Biochemist: The starting design is a nanobody against the ribosome maturation factor RimM from Chloroflexota.

The target sequence is: MPERASVSKQSNTEWVTVGQVVALFGVRGELKVRLLTDIPNRFSELDAVYVGQQHTRHVIESVRPYKGEMIILKLANFDDANAAEALRNAELQIPLSKVAKLPPDSYYQHDILGLQVLTLGGKAVGTIVDIIVTGSNDVYVVKTLDGTQQLIPAIKDVIKQIDLIRRTMHIDPIPGLLDNSDEQDREEEESAEEAKGIQG

The nanobody sequence is: QVQLVESGGGLVRPGGSLRLSCAASGSSFSSYIMGWYRQAPGKQRELVARIYTSGDPKYADSVKGRFTISRDNAKNAVYLQMNSLKPEDTAVYYCNARHKWYPDDEYWGQGTQVTVSS

Computed backbone of the complex, before any changes:
Amino acid sequence: MPERASVSKQSNTEWVTVGQVVALFGVRGELKVRLLTDIPNRFSELDAVYVGQQHTRHVIESVRPYKGEMIILKLANFDDANAAEALRNAELQIPLSKVAKLPPDSYYQHDILGLQVLTLGGKAVGTIVDIIVTGSNDVYVVKTLDGTQQLIPAIKDVIKQIDLIRRTMHIDPIPGLLDNSDEQDREEEESAEEAKGIQG
Amino acid sequence: QVQLVESGGGLVRPGGSLRLSCAASGSSFSSYIMGWYRQAPGKQRELVARIYTSGDPKYADSVKGRFTISRDNAKNAVYLQMNSLKPEDTAVYYCNARHKWYPDDEYWGQGTQVTVSS
């Protein structure tokens, strides 16, 4: 008697929930999304997410890390808060077949050297110029714009996203880790003024 | 950093066609959302077409059916095929690149003039 495996295999589109919308963010249609995976940079490799019982495809316009296990997500065609309200509490899904295609969360030293380091708020810290290998965790040596060096521990609480395509690293600094506190007010006003305008 | 250089602008009669090209310097082109914007004298810059990293396009209503955006990630290039051109399409056309992961990482080209006139 042949087995009944055809029922589960006929469901060739099995879905994995990768995040849940918890709030709107701002007025331009951005969403605060709680990640239901351990690897935030996997969202940066996705082109689309699927929502609802019909699994409606929504193209990802932008994604950036946020505090905790969250991201700020912008979907194409959701351009104001009214449009985005339909997505409140929505589960964001991808096909199971795409899970195996996401890159692993590991990096060679030559890939890390030269990355531009930014805080989660988008403030530039500097460029990685060296890696100090210790007996426990590595330490990234970041040369700041003023020519000083900052030592950034390579731990999950601090290193939030590595993008080897853009050559950037986003960090969540522990208080006192960075000597950037003298410009905290300028940091918070930076969104209205793009003095650099780019991450390069 | 990314530098964008547009080409293909010029003078064309109404009903004619032009193809704009934008060459991007640097790596990571496939991670950028590419777009074309235009600015006519005395008007604000407006979106013409955008192509997401997925390959999905988006068009302004005024150009749907007439313009086609495409990208070639191997050549670090984005194109705008403009057909059935009208005088109101006259503007400086700008190439734009915006990184998907970091919203402030955005670059603009110098622009190329498109003039549609008898």

How does it sit?

Structural biologist: Every structure and binding effect we discuss is computed rather than measured. The binder's CDR2 covers a charged strand and neighbouring loops. Its Y52 lies against target V59, E61 and A76 and hydrogen-bonds to E61, which also forms salt bridges with binder R50 and R98. Binder D56 pairs with target R57, and binder K58 with target D79. In CDR3, K100 pairs with target D47 and bonds backbone to backbone with target V63.

Biochemist: What happens with the binder substitutions T53N, S54R and D104H?

Structural biologist: They are predicted to impair binding severely. Originally, binder T53 hydrogen-bonds to target D47 and binder S54 rests against it, while binder D104 has no stable partner. The variant cannot be placed reliably. Larger side chains may crowd that acidic loop despite arginine's favorable charge, but no substitution is isolated.

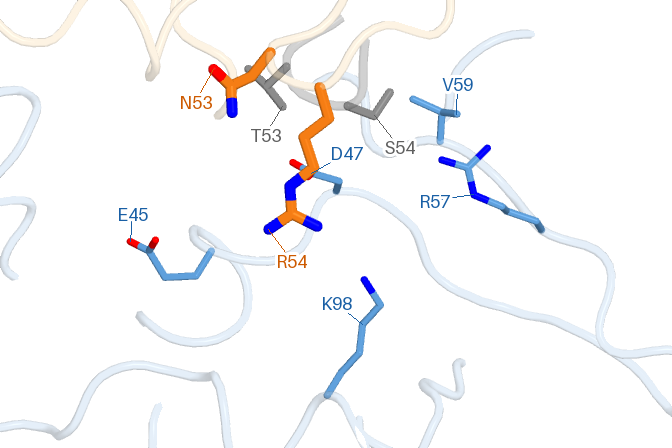
Binder S54R and T53N are overlaid on the earlier pose, old side chains gray and new ones orange, with target residues including E45, D47 and R57 in blue. These views use one predicted model apiece and draw its polar contacts as dashes; only those that persist from model to model count as bonds in the text.

Biochemist: And Y52L, S54N and P103R?

Structural biologist: That design scores far below the start, and its position is uncertain. Leucine lacks the ring and hydroxyl that binder Y52 uses around target E61. Binder P103 lies against target R64, where another arginine could be repelled. Either might contribute, as might the asparagine beside target D47.

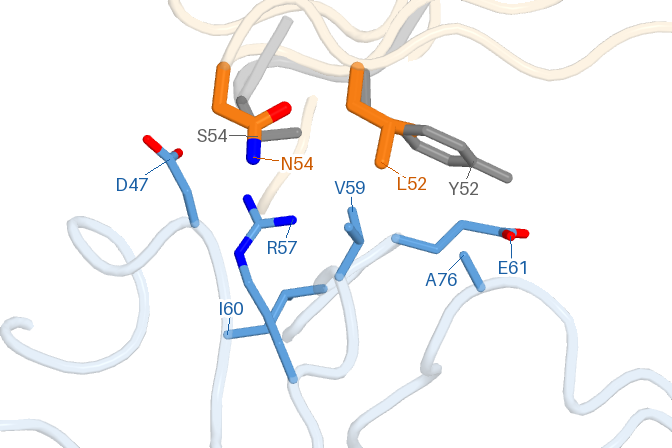
Binder Y52L and S54N are overlaid on the earlier pose near target D47, V59, E61 and A76.

Biochemist: What about Y52V, D56A and E106P?

Structural biologist: This step is expected to reduce affinity sharply. No dependable pose emerges, but valine cannot supply the tyrosine's hydrogen bond to target E61, nor alanine the salt bridge to target R57. Binder E106 has no lasting contact to lose, though proline could distort CDR3.

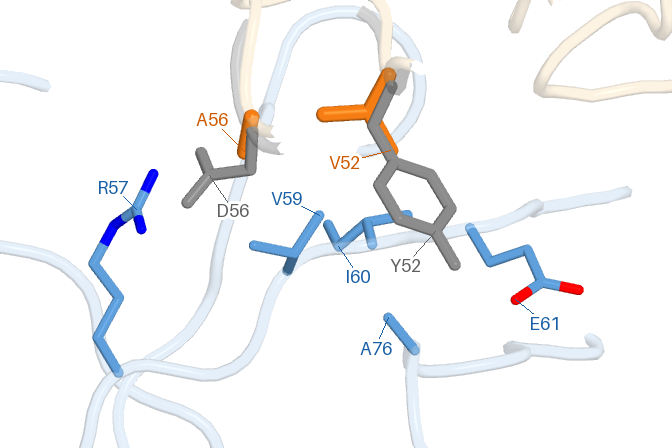
Binder Y52V and D56A are overlaid on the earlier pose near target R57, V59 and E61.

Biochemist: How do Y102Q, D104N and Y107M fare?

Structural biologist: Predicted binding is essentially unchanged, so the start remains the baseline. The pose moves, yet binder residue 102 only grazes target V63 as either tyrosine or glutamine, and binder positions 104 and 107 stay unengaged. These side chains seem to contribute little here.

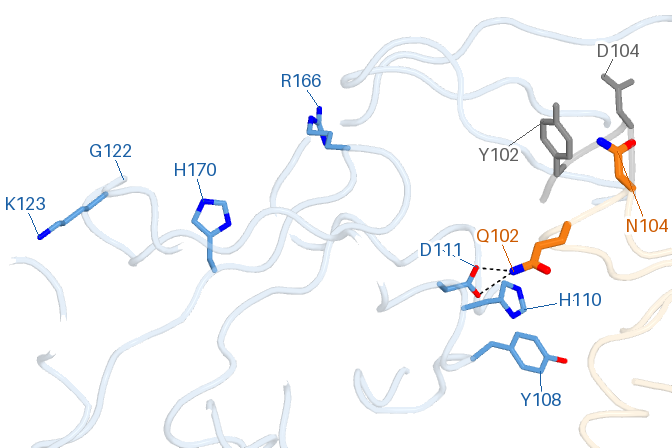
Binder Y102Q and D104N are shown with target Y108, H110, D111 and R166.

Biochemist: What comes of S28D with Y52I?

Structural biologist: The modelled interface deteriorates badly, leaving no trustworthy placement. Binder S28 has no regular partner, so losing the tyrosine's fit against target V59, E61 and A76 is the likelier cause. Leucine, valine and isoleucine there all accompany large losses, although never as lone substitutions.

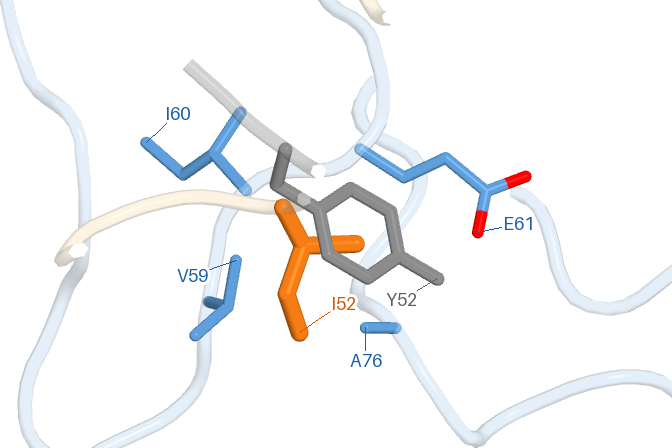
Binder Y52I is overlaid on the earlier pose near target V59, E61 and A76.

Biochemist: And H99R alone?

Structural biologist: It is predicted to improve binding and becomes the baseline. Neither histidine nor arginine holds a steady target contact. However, the pose adjusts, and binder Y102 gains a backbone hydrogen bond with target V63 and packing against target R64. The benefit therefore looks indirect, perhaps through how CDR3 meets the strand.

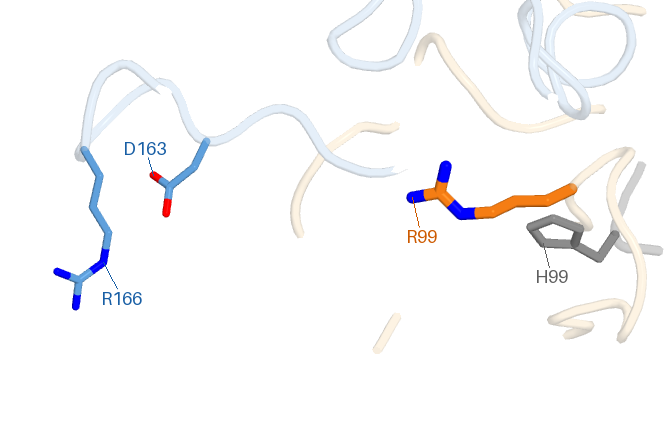
Binder H99R is shown with target D163 and R166.

Biochemist: What do I33V and W101Y do?

Structural biologist: Together they score above the baseline, and both are carried forward. Binder residue 33 just brushes target E61 before and after. Binder W101 contacts target N41, S44, V63 and P65, whereas tyrosine keeps only S44 and V63 in a shifted pose. A smaller ring may let the loop settle, but the contacts don't explain the gain.

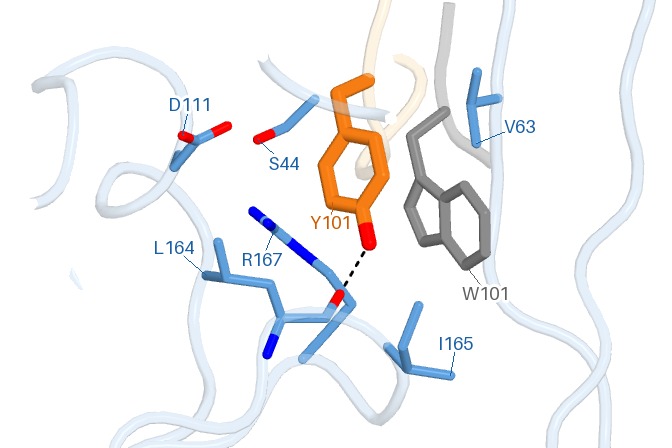
Binder W101Y is shown near target S44, V63 and I165, with the old binder overlaid on the new pose.

Biochemist: How about S31F?

Structural biologist: It is expected to reduce affinity greatly. Binder S31 has no persistent contact, while phenylalanine packs against target H110. That added contact doesn't account for the loss; possibly CDR1 accommodates the bulky ring poorly.

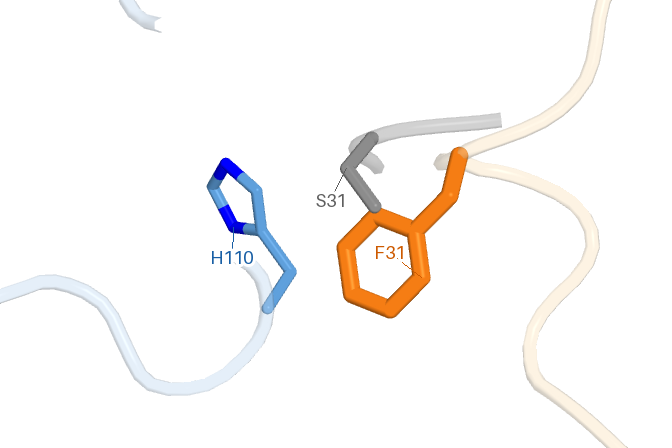
Binder S31F is shown with target H110.

Biochemist: And S31F combined with R50T and Y102R?

Structural biologist: This scores far below the baseline, with no reliable pose. Threonine cannot replace binder R50's salt bridge to target E61, and S31F is already unfavorable alone. Binder Y102 contacts target V63, R64 and P65, but the effect of arginine there cannot be separated out.

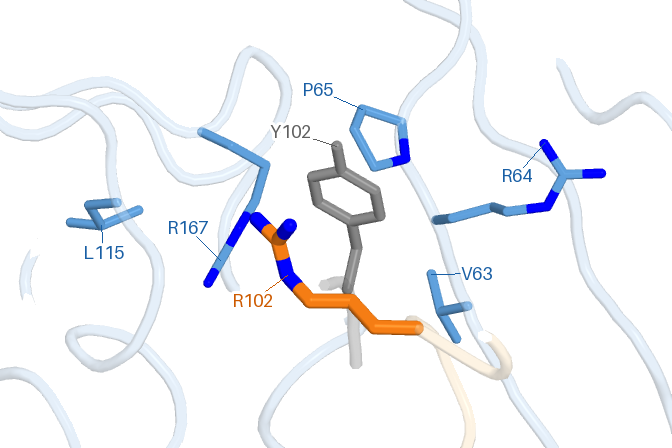
Binder Y102R is overlaid on the earlier pose near target V63, R64, P65 and R167.

Biochemist: What follows from R99I and Y102V?

Structural biologist: The pair is predicted to impair binding heavily, and the binder's placement becomes uncertain. Valine may cover target R64 and P65 less well than tyrosine. Removing binder R99 could also undo its indirect help to the backbone pairing with target V63.

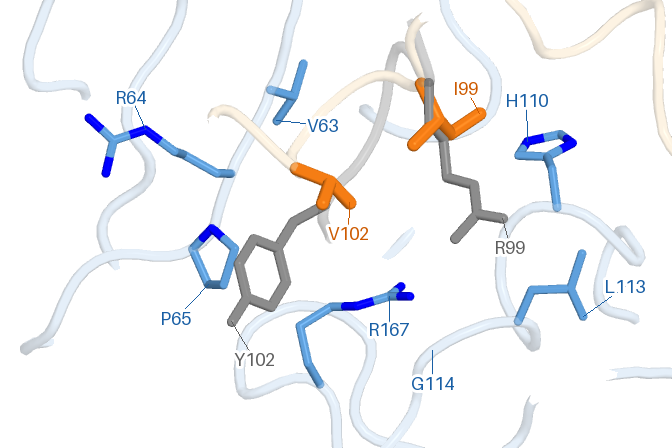
Binder Y102V and R99I are overlaid on the earlier pose near target V63, R64, P65 and H110.

Biochemist: What about S28N, S31Y and S54N?

Structural biologist: The modelled interface deteriorates steeply, with no credible pose to inspect. Of these binder serines, only S54 has a steady contact, with target D47. Asparagine may fit poorly there, and tyrosine at binder position 31 may repeat the trouble with phenylalanine.

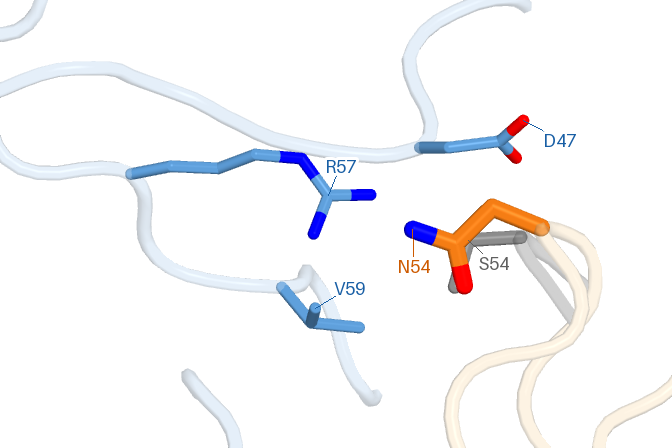
Binder S54N is overlaid on the earlier pose near target D47, R57 and V59.

Biochemist: And S31F with just R50T?

Structural biologist: Affinity is expected to fall substantially. The binder shifts, its T50 loses the arginine's salt bridge to target E61, and its F31 finds no stable partner. Losing that charge pair plausibly hurts, although S31F produces a large drop by itself.

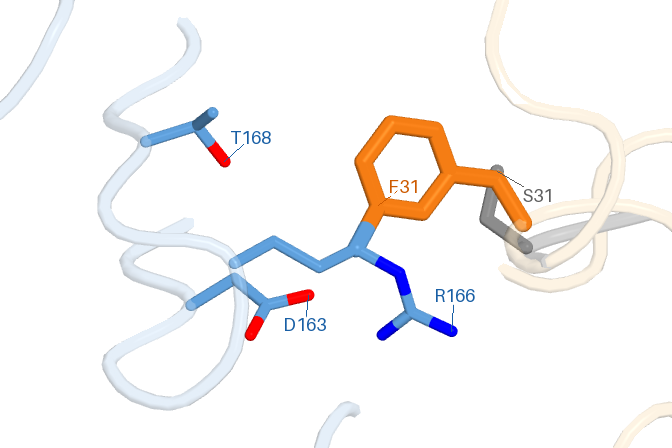
Binder S31F is shown with target D163, R166 and T168, with the old binder overlaid on the new pose.

Biochemist: How does S28L with S54G compare?

Structural biologist: It scores far below the baseline. Binder residue 28, previously unengaged, reaches target L118 in an altered pose. Meanwhile, glycine only skims target D47, and binder K100 loses its salt bridge to that residue. The new hydrophobic contact may draw the binder out of position, or glycine may loosen CDR2.

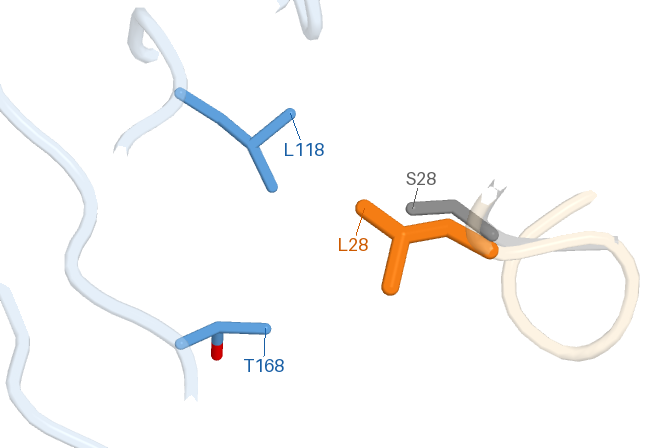
Binder S28L is shown with target L118 and T168, with the old binder overlaid on the new pose.

Biochemist: What happens with R50D, S54A and Y102L?

Structural biologist: They are predicted to impair binding drastically, so the baseline still carries only H99R, I33V and W101Y. The pose is unresolved, but aspartate would turn an attraction to target E61 into repulsion. The other substitutions remove a hydroxyl beside target D47 and a ring against target R64 and P65.

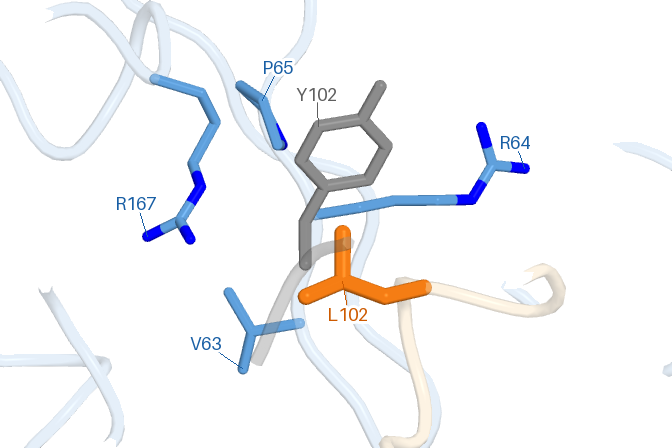
Binder Y102L is overlaid on the earlier pose near target V63, R64 and P65.

Biochemist: And S28D, Y101I and Y102R?

Structural biologist: This step is expected to enhance affinity, and all three are kept. Unlike serine, binder D28 lies against target Y108 and H110, hydrogen-bonding to the histidine. Binder I101 retains target S44 and V63 and adds hydrophobic I165. Binder R102 keeps the backbone bond to target V63 and contact with P65, trades R64 for I165 and R167, and hydrogen-bonds to the I165 backbone. Binder P103 picks up target R64.

These gains apparently outweigh the like charge near target R167 and the loss of the bonds from binder T53 and K100 to target D47. S28D and Y102R also occur in much poorer designs, so context seems to matter, and no single substitution earns the credit.

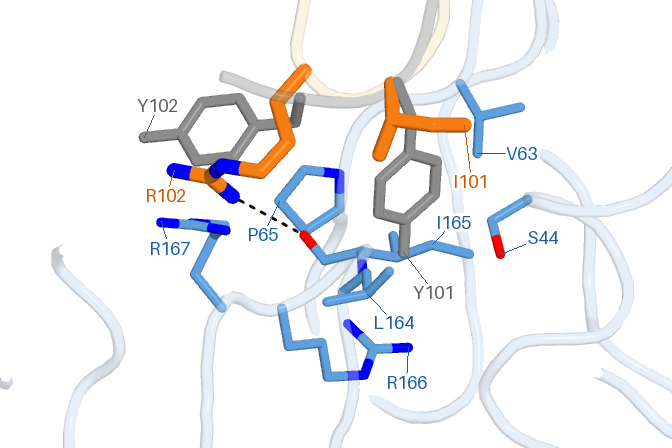
Binder Y102R and Y101I are shown with target S44, V63, P65, I165 and R167.

Biochemist: Which design is best overall?

Structural biologist: That one, which scores far above the start and carries S28D, I33V, H99R, W101I and Y102R in a confidently predicted interface.

Its sequence is: QVQLVESGGGLVRPGGSLRLSCAASGSDFSSYVMGWYRQAPGKQRELVARIYTSGDPKYADSVKGRFTISRDNAKNAVYLQMNSLKPEDTAVYYCNARRKIRPDDEYWGQGTQVTVSS

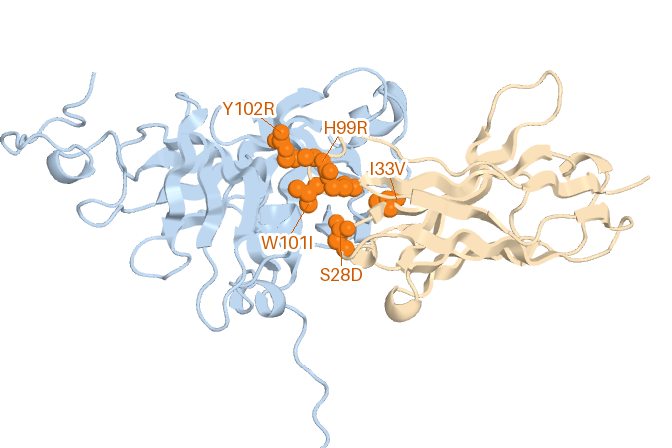
The whole final complex shows the target in pale blue, the binder in pale orange and side chains differing from the start as orange spheres.

Biochemist: So what does this target want from a binder?

Structural biologist: The predictions favor a CDR2 with aromatic Y52 and positive R50 at target E61, acidic D56 opposite target R57, basic K58 opposite target D79, and a small serine at 54 beside target D47. In CDR3, they favor K100 and residue 102 pairing with the backbone of target V63, helped indirectly by binder R99. As a group, hydrophobic I101 and long, hydrogen-bonding R102 on the binder suit target I165, while binder D28 suits target H110.

They disfavor a bulky aromatic at binder position 31, most clearly phenylalanine. Replacing binder R50, Y52 or S54 also looks risky, though that evidence comes entirely from combined substitutions.